# Fitting a minibinder to DNA polymerase III subunit beta

A tyrosine on one of the target's helices was the landmark of this site, a broad ring on a surface of mixed nonpolar and charged side chains. The target was DNA polymerase III subunit beta from the Patescibacteria group, and the binder was an 87-residue minibinder.

Target sequence: MTKINQTIKNLKKYNPEKIILFGSYAWGKPTEDSDIDILIIKKTKKNPYKRIPEARKYLHGINHAFDILVMNPEEVKKRLILGDSFIEEIIKKGRILYGSAK

Starting binder: GYREFLAKQEPFLSPNMRKKMAAVLEAGEKAESKEIREFAASIISSMGAVLEEAEKLSEEERRELYYEAMLDFRSPAFDLEKMLEAQ

Predicted starting complex, target first:
């Protein structure tokens, strides 16, 4: 709740196109051990393995475990075309925390 | 492969992802449904092969391959969870 709002404020500084909450915090019953699961959609050509550490810098000081994915719009589109059930669930059931619904 | 990778405490493997990988192993060994055990076994086999090849790479190249492999793992792992919930 408060941590999610702080997360949004911080991650907006990363300049993403969209921030989507998924998993138990979006559609389930989170427990004390549950990660905050976030898909960040950002226009970037950086190597994928460098994106997550970059985004995590904005989450320093928030005392919670995060599961962070950073994908560019083309990667998301490609996985939807291929029928990736995990990405489809995030797009269908995820909670858009920031960015256009369309 | 898969078992050895899971045991090695790789620095990029989050505790949550480690739990997911362990759950796949358990399903492959103990799920009551043969279909579920076989699906889990297919995940273990394909991921193990990728992880084995990754161990031969430089640390930078290995991190890139691991990221892609872990992202690819999430879809079948999610499917497996749905199958277990439907039992």

Every structure and binding change here was computed, reflecting a prediction model's view of each variant's interface rather than a measurement. Each variant was made from the best design up to that point, which we'll call the parent sequence.

## 1. R63F and S75Y

On the binder's fourth helix, Arg63 lay against the target's landmark, Tyr49, while Ser75 hydrogen-bonded to target Ser85. Under these swaps, the predicted interface became far weaker, and the starting design stayed. No reliable pose emerged. A ring at position 75 may have crowded Ser85, but either swap could have been responsible.

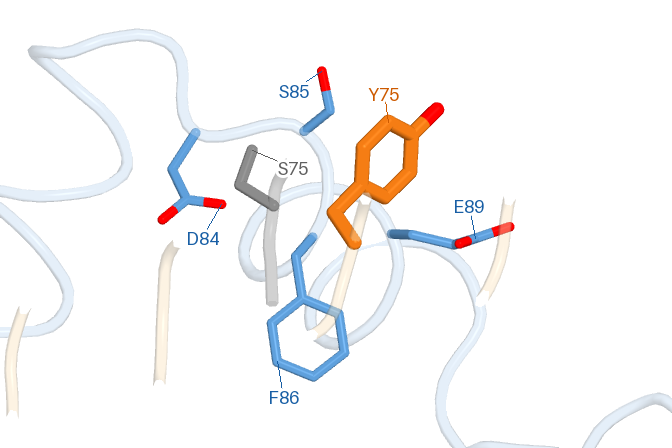
S75Y beside target Asp84, Ser85, Phe86 and Glu89, with the old side chain gray, the new one orange and target residues blue. Each close-up shows one of several predicted models, with close polar atoms joined by dashes; the discussion ignores those that don't recur across predictions.

## 2. M17T and R63N

Binder Met17, on the second helix, had no steady partner, and Arg63 rested on target Tyr49. In predicted binding, this pair was a large improvement, and both swaps entered the parent sequence.

Thr17 hydrogen-bonded to target Asp35 and Asp67, and Asn63 stayed against Tyr49. In a binder loop, Pro11 gained a backbone hydrogen bond to target Arg56, and Phe12 settled on target Tyr49 and Ile52. Binder Arg74 left target Leu69. A hydroxyl plausibly suited the aspartates better than methionine had, though the swaps shared the credit.

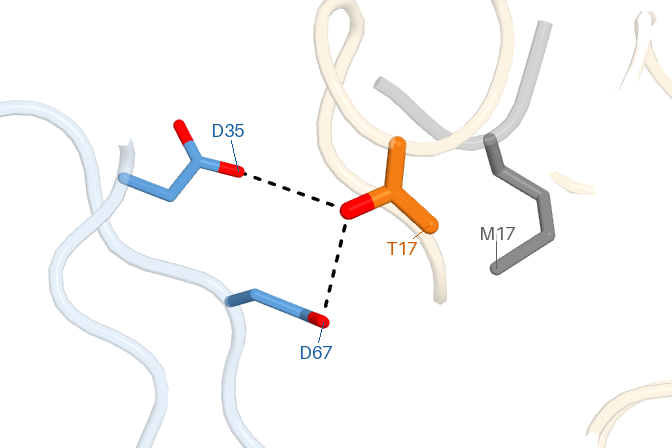
M17T beside target Asp35 and Asp67.

## 3. F12W and D72R

Binder Phe12 touched target Tyr49 and Ile52, and binder Asp72 formed a salt bridge with target Arg79. With these swaps, expected affinity fell sharply, and neither was kept. The binder could not be placed with confidence. Arginine facing arginine probably meant repulsion, and tryptophan may have been too bulky.

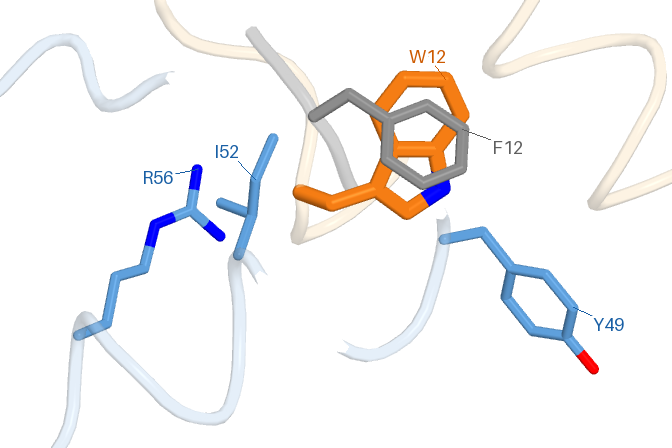
F12W, laid onto the earlier design's pose, with target Tyr49, Ile52 and Arg56.

## 4. S75A and F78H

Binder Ser75 hydrogen-bonded to target Ser85, while binder Phe78 lay across target Ser85, Phe86 and Glu89. The modelled interface became stronger, and this variant became the parent sequence. Ala75 only grazed target Asp84, Ser85 and Phe86, and His78 kept the old ring's partners. The serine's bonding thus looked dispensable, and a polar ring may have suited Glu89, although neither swap was tested alone.

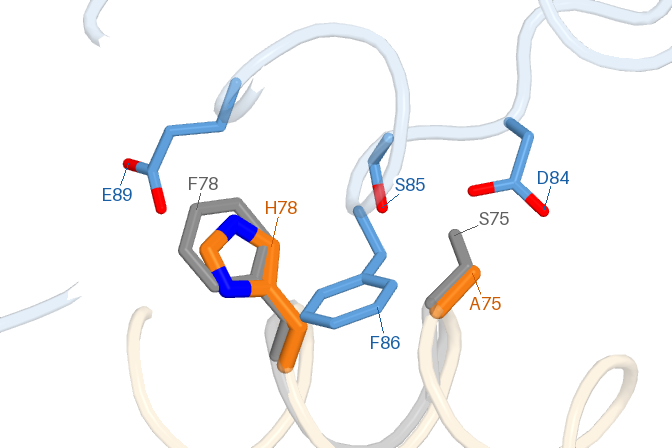
F78H and S75A with target Asp84, Ser85, Phe86 and Glu89.

## 5. L51K and E64L

Binder Leu51, on the third helix, had no lasting target contact, whereas Glu64 leaned on target Tyr49. For predicted binding, this was a long step backward, and the pair was dropped. Leu64 touched target Pro48 and Tyr49, and Lys51 stayed off the interface. Binder Pro11 and Met70 lost target Arg56 and Leu69, respectively. Perhaps lysine disturbed the binder's own packing.

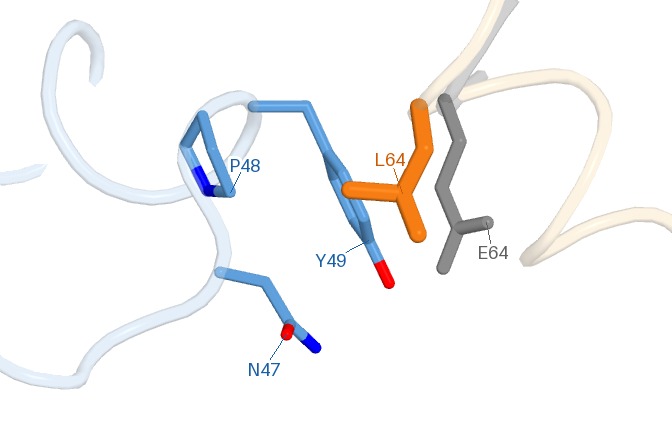
E64L with target Asn47, Pro48 and Tyr49.

## 6. Y67F and R74K

Binder Tyr67 rested on target Pro48 and Tyr49, while binder Arg74 paired with target Asp67 and touched Phe86. Computed affinity dropped steeply, so the parent sequence stood. No dependable pose was found. Both swaps were conservative, suggesting that the tyrosine's hydroxyl, the arginine's broad charged tip, or both mattered.

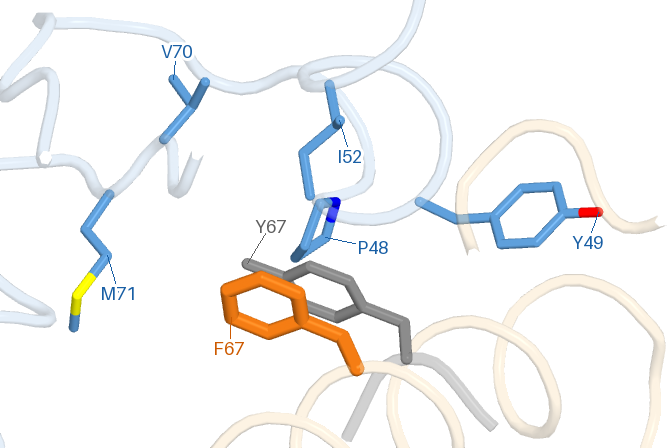
Y67F with target Pro48, Tyr49, Ile52, Val70 and Met71.

## 7. E64L and Q87E

Binder Glu64 touched target Tyr49, and the binder's terminal Gln87 had no steady partner. The predicted interface became neither stronger nor weaker, and nothing was carried forward. Leu64 again reached target Pro48, while Glu87 stayed clear. Since leucine was tolerated here, L51K became the likelier cause of variant 5's loss.

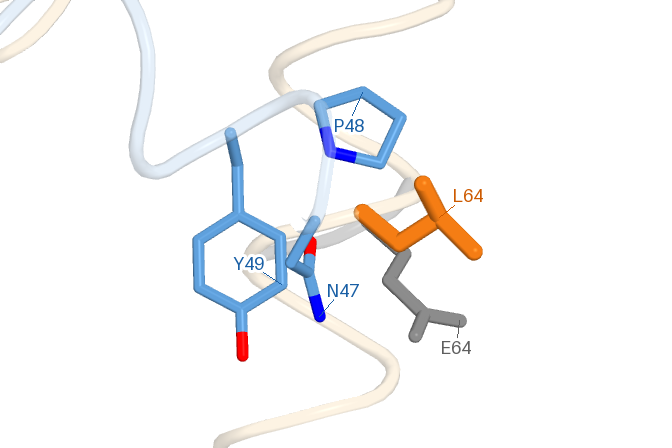
E64L beside target Asn47, Pro48 and Tyr49.

## 8. P11E and E64L

Binder Pro11 held target Arg56 through its backbone, and binder Glu64 met target Tyr49. In modelled binding, this was neither a gain nor a loss, leaving the parent sequence unchanged. Glu11 kept the bond, presumably because it needed no particular side chain. Leu64 behaved as before, and binder Glu68 lost its salt bridge to target Arg79 without evident cost.

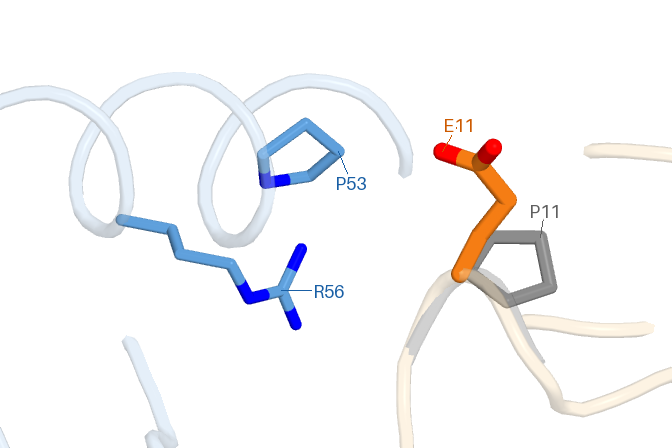
P11E with target Pro53 and Arg56.

## 9. N63R and A75P

Binder Asn63 sat on target Tyr49, and binder Ala75 skimmed target Asp84 through Phe86. With this pair, predicted affinity fell a long way, and it was discarded. Arg63 still met Tyr49, and Pro75 pressed on Asp84 and Phe86, but the loop contacts gained in variant 2 vanished. Restoring arginine may have dislodged that loop, or proline may have bent the fourth helix.

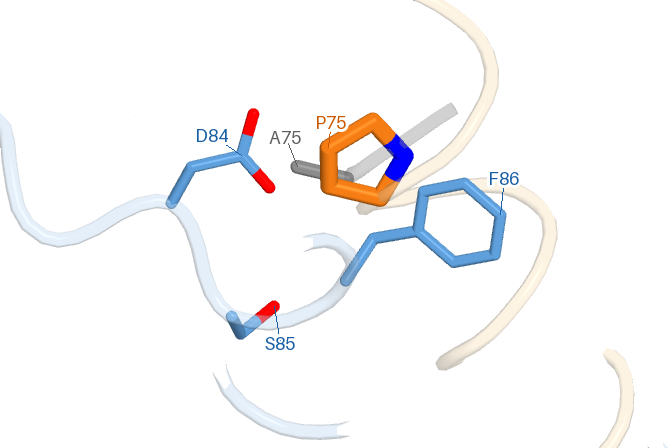
A75P with target Asp84, Ser85 and Phe86.

## 10. L13W and D72E

Leu13, in the binder's loop, brushed target Arg56, and binder Asp72 paired with target Arg79. The computed interface became much weaker, and neither swap survived. Glu72 preserved the salt bridge. Trp13 reached target Ile52 and Leu69, but binder Phe12 lost Ile52, Met70 lost Leu69, and Thr17 lost target Asp35. The large ring seemingly displaced its neighbours.

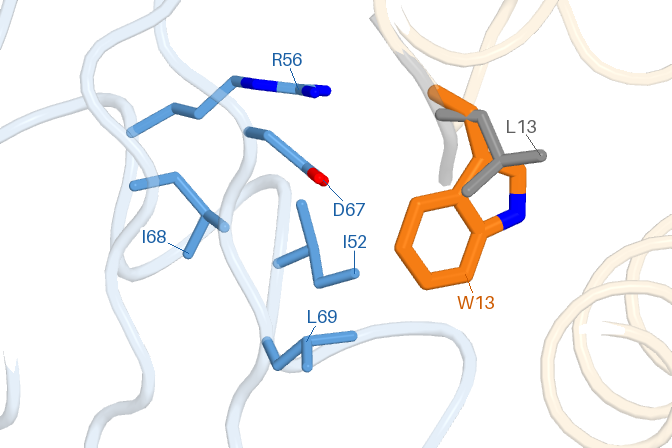
L13W with target Ile52, Arg56, Asp67, Ile68 and Leu69.

## 11. E60N and Y67L

Binder Glu60 and Tyr67 both touched target Tyr49, with Tyr67 also on Pro48. Predicted binding took a step backward, and the parent sequence remained. Asn60 hardly reached Tyr49, Leu67 kept the tyrosine's partners, and binder Glu68 and Leu71 loosened from target Arg79. Shorter side chains may have shifted how the helix sat.

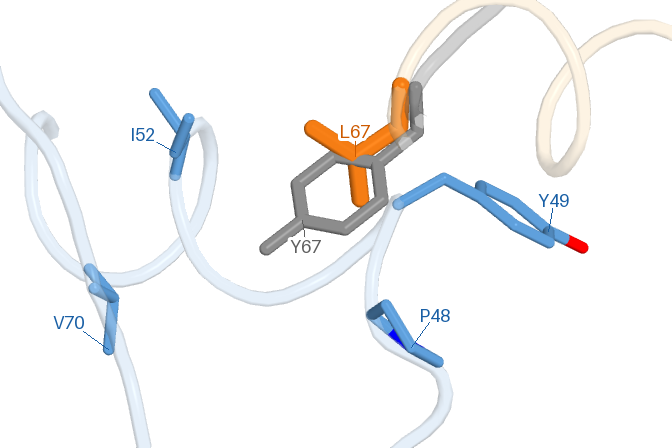
Y67L with target Pro48, Tyr49, Ile52 and Val70.

## 12. E64S and A75Q

Binder Glu64 lay on target Tyr49, and binder Ala75 lightly touched target Asp84 through Phe86. Expected affinity held about steady, and the swaps were not adopted. Ser64 nearly let go of Tyr49, Gln75 rested on Asp84, and binder Glu68 again lost target Arg79. Both positions appeared to allow some variety.

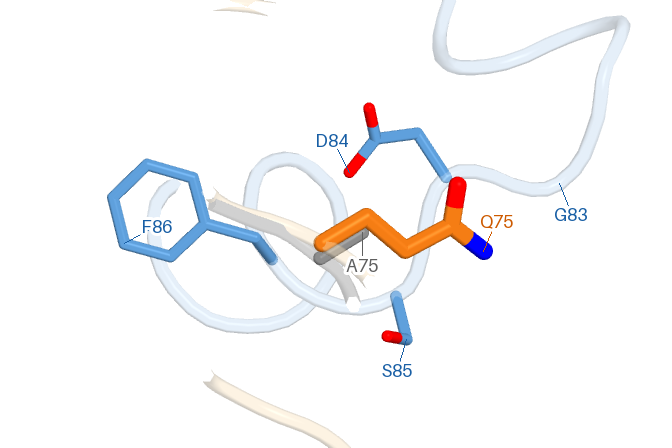
A75Q with target Gly83, Asp84, Ser85 and Phe86.

## 13. L13F and D79Y

Binder Leu13 grazed target Arg56, while binder Asp79 hydrogen-bonded to target Ser85. Under these swaps, the modelled interface weakened greatly, and both were rejected. Tyr79 found no steady partner, and Phe13 only brushed target Arg56, Asp67 and Leu69. Binder Phe12 and Met70 lost the same packing as in variant 10, hinting again at crowding, though the missing hydrogen bond could also have mattered.

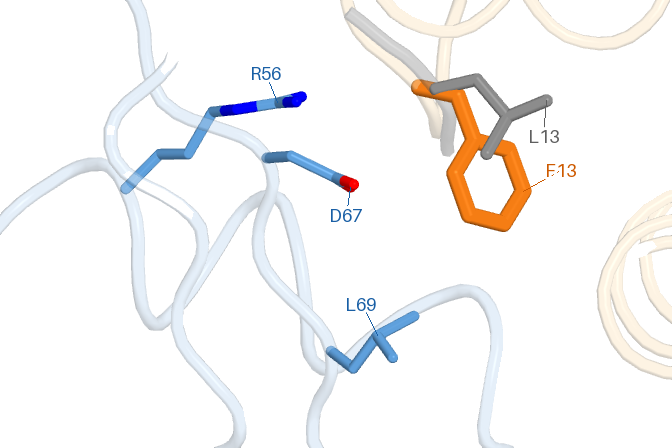
L13F with target Arg56, Asp67 and Leu69.

## 14. L71M and D72V

Both binder residues held target Arg79, Leu71 through packing and a backbone hydrogen bond, and Asp72 through charge. In predicted binding, this was a major setback, and the parent sequence stayed. The new methionine met the target's own Met71 and Ile87, Val72 scarcely touched Arg79, and binder His78 left target Glu89. Releasing Arg79 was a likely cause.

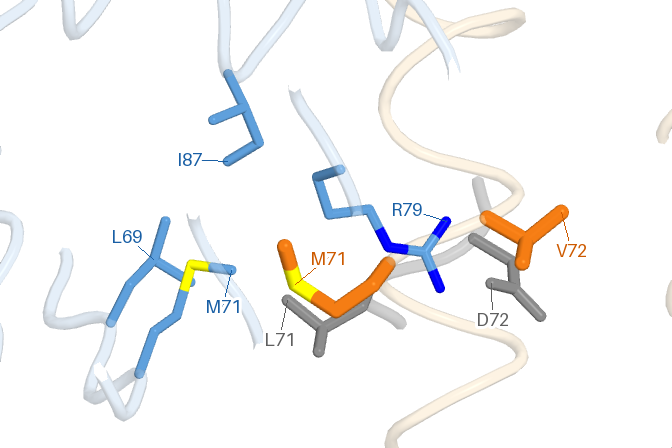
L71M and D72V with target Leu69, Met71, Arg79 and Ile87.

## 15. E10W and F12V

Glu10, on the binder's first helix, just reached target Arg56. Binder Phe12 made a backbone bond to that arginine and covered target Tyr49 and Ile52. Computed affinity fell, and the pair was set aside. Trp10 had no stable contact, Val12 kept the packing, and both Pro11 and Val12 were left without bonds to Arg56. The loop had probably shifted.

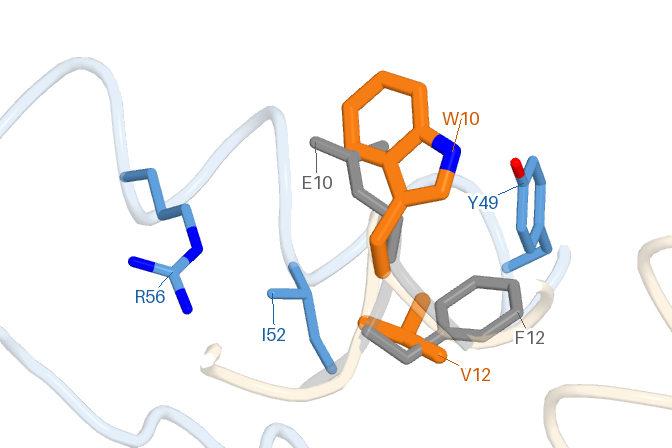
F12V and E10W with target Tyr49, Ile52 and Arg56.

## 16. N16D and L71K

Binder Asn16 hydrogen-bonded to target Asp35 and the backbone of Asp33, while binder Leu71 lay against target Arg79. The predicted interface became far weaker, and neither swap was retained. There was no trustworthy pose, but repulsion was plausible at both sites, with an acid beside acids and a lysine beside arginine.

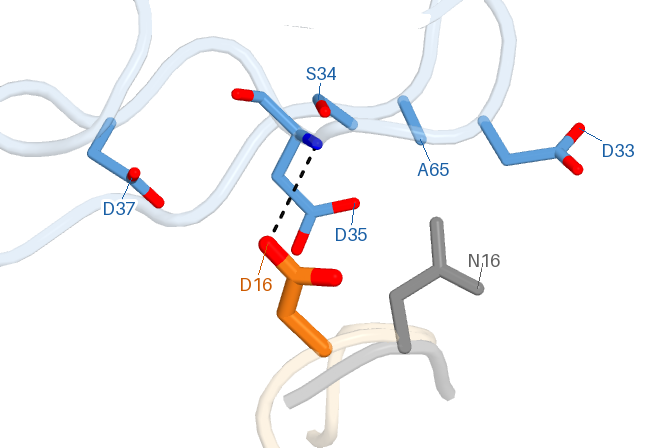
N16D with target Asp33, Ser34, Asp35, Asp37 and Ala65.

## 17. N63R and R74P

Binder Asn63 touched target Tyr49, and binder Arg74 engaged target Asp67 and Phe86. For modelled binding, this was a large step down from the parent sequence, which stood. No convincing pose remained. Proline could not form the salt bridge and probably strained the helix, although Arg63 may have contributed too.

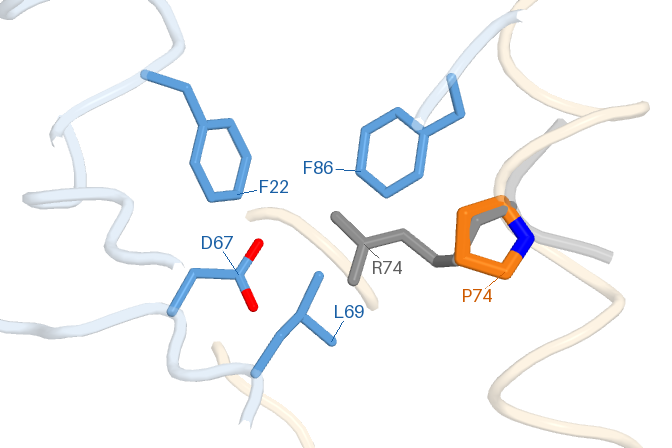
R74P with target Phe22, Asp67, Leu69 and Phe86.

## What this target wanted

The best design was variant 4, carrying M17T, R63N, S75A and F78H. Its interface was confidently modelled, and it was predicted to bind far better than the start.

Final binder: GYREFLAKQEPFLSPNTRKKMAAVLEAGEKAESKEIREFAASIISSMGAVLEEAEKLSEEERNELYYEAMLDFRAPAHDLEKMLEAQ

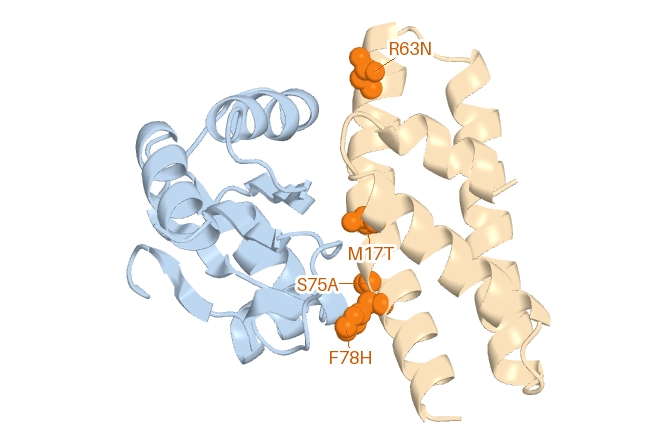
The final complex, with the target pale blue, the binder pale orange and the side chains changed from the start as orange spheres.

The predictions favored neutral hydrogen-bond donors, binder Asn16 and Thr17, facing the target's acidic patch around Asp35 and Asp67. In the binder's loop, they favored Phe12 on target Tyr49 and Ile52, a modest Leu13, and a backbone within reach of target Arg56.

Along the fourth helix, they favored Asn63 and Tyr67 against target Tyr49, nonpolar Leu71 and acidic Asp72 at target Arg79, and basic Arg74 at target Asp67. Binder Ala75, His78 and Asp79 suited the surface around target Ser85, while positions 11 and 64 tolerated change.

They disfavored variants with like charges facing each other, large rings at binder position 13, lysine at 51, or proline within the fourth helix. Because the swaps always came in pairs, each of these single-residue preferences remained an inference.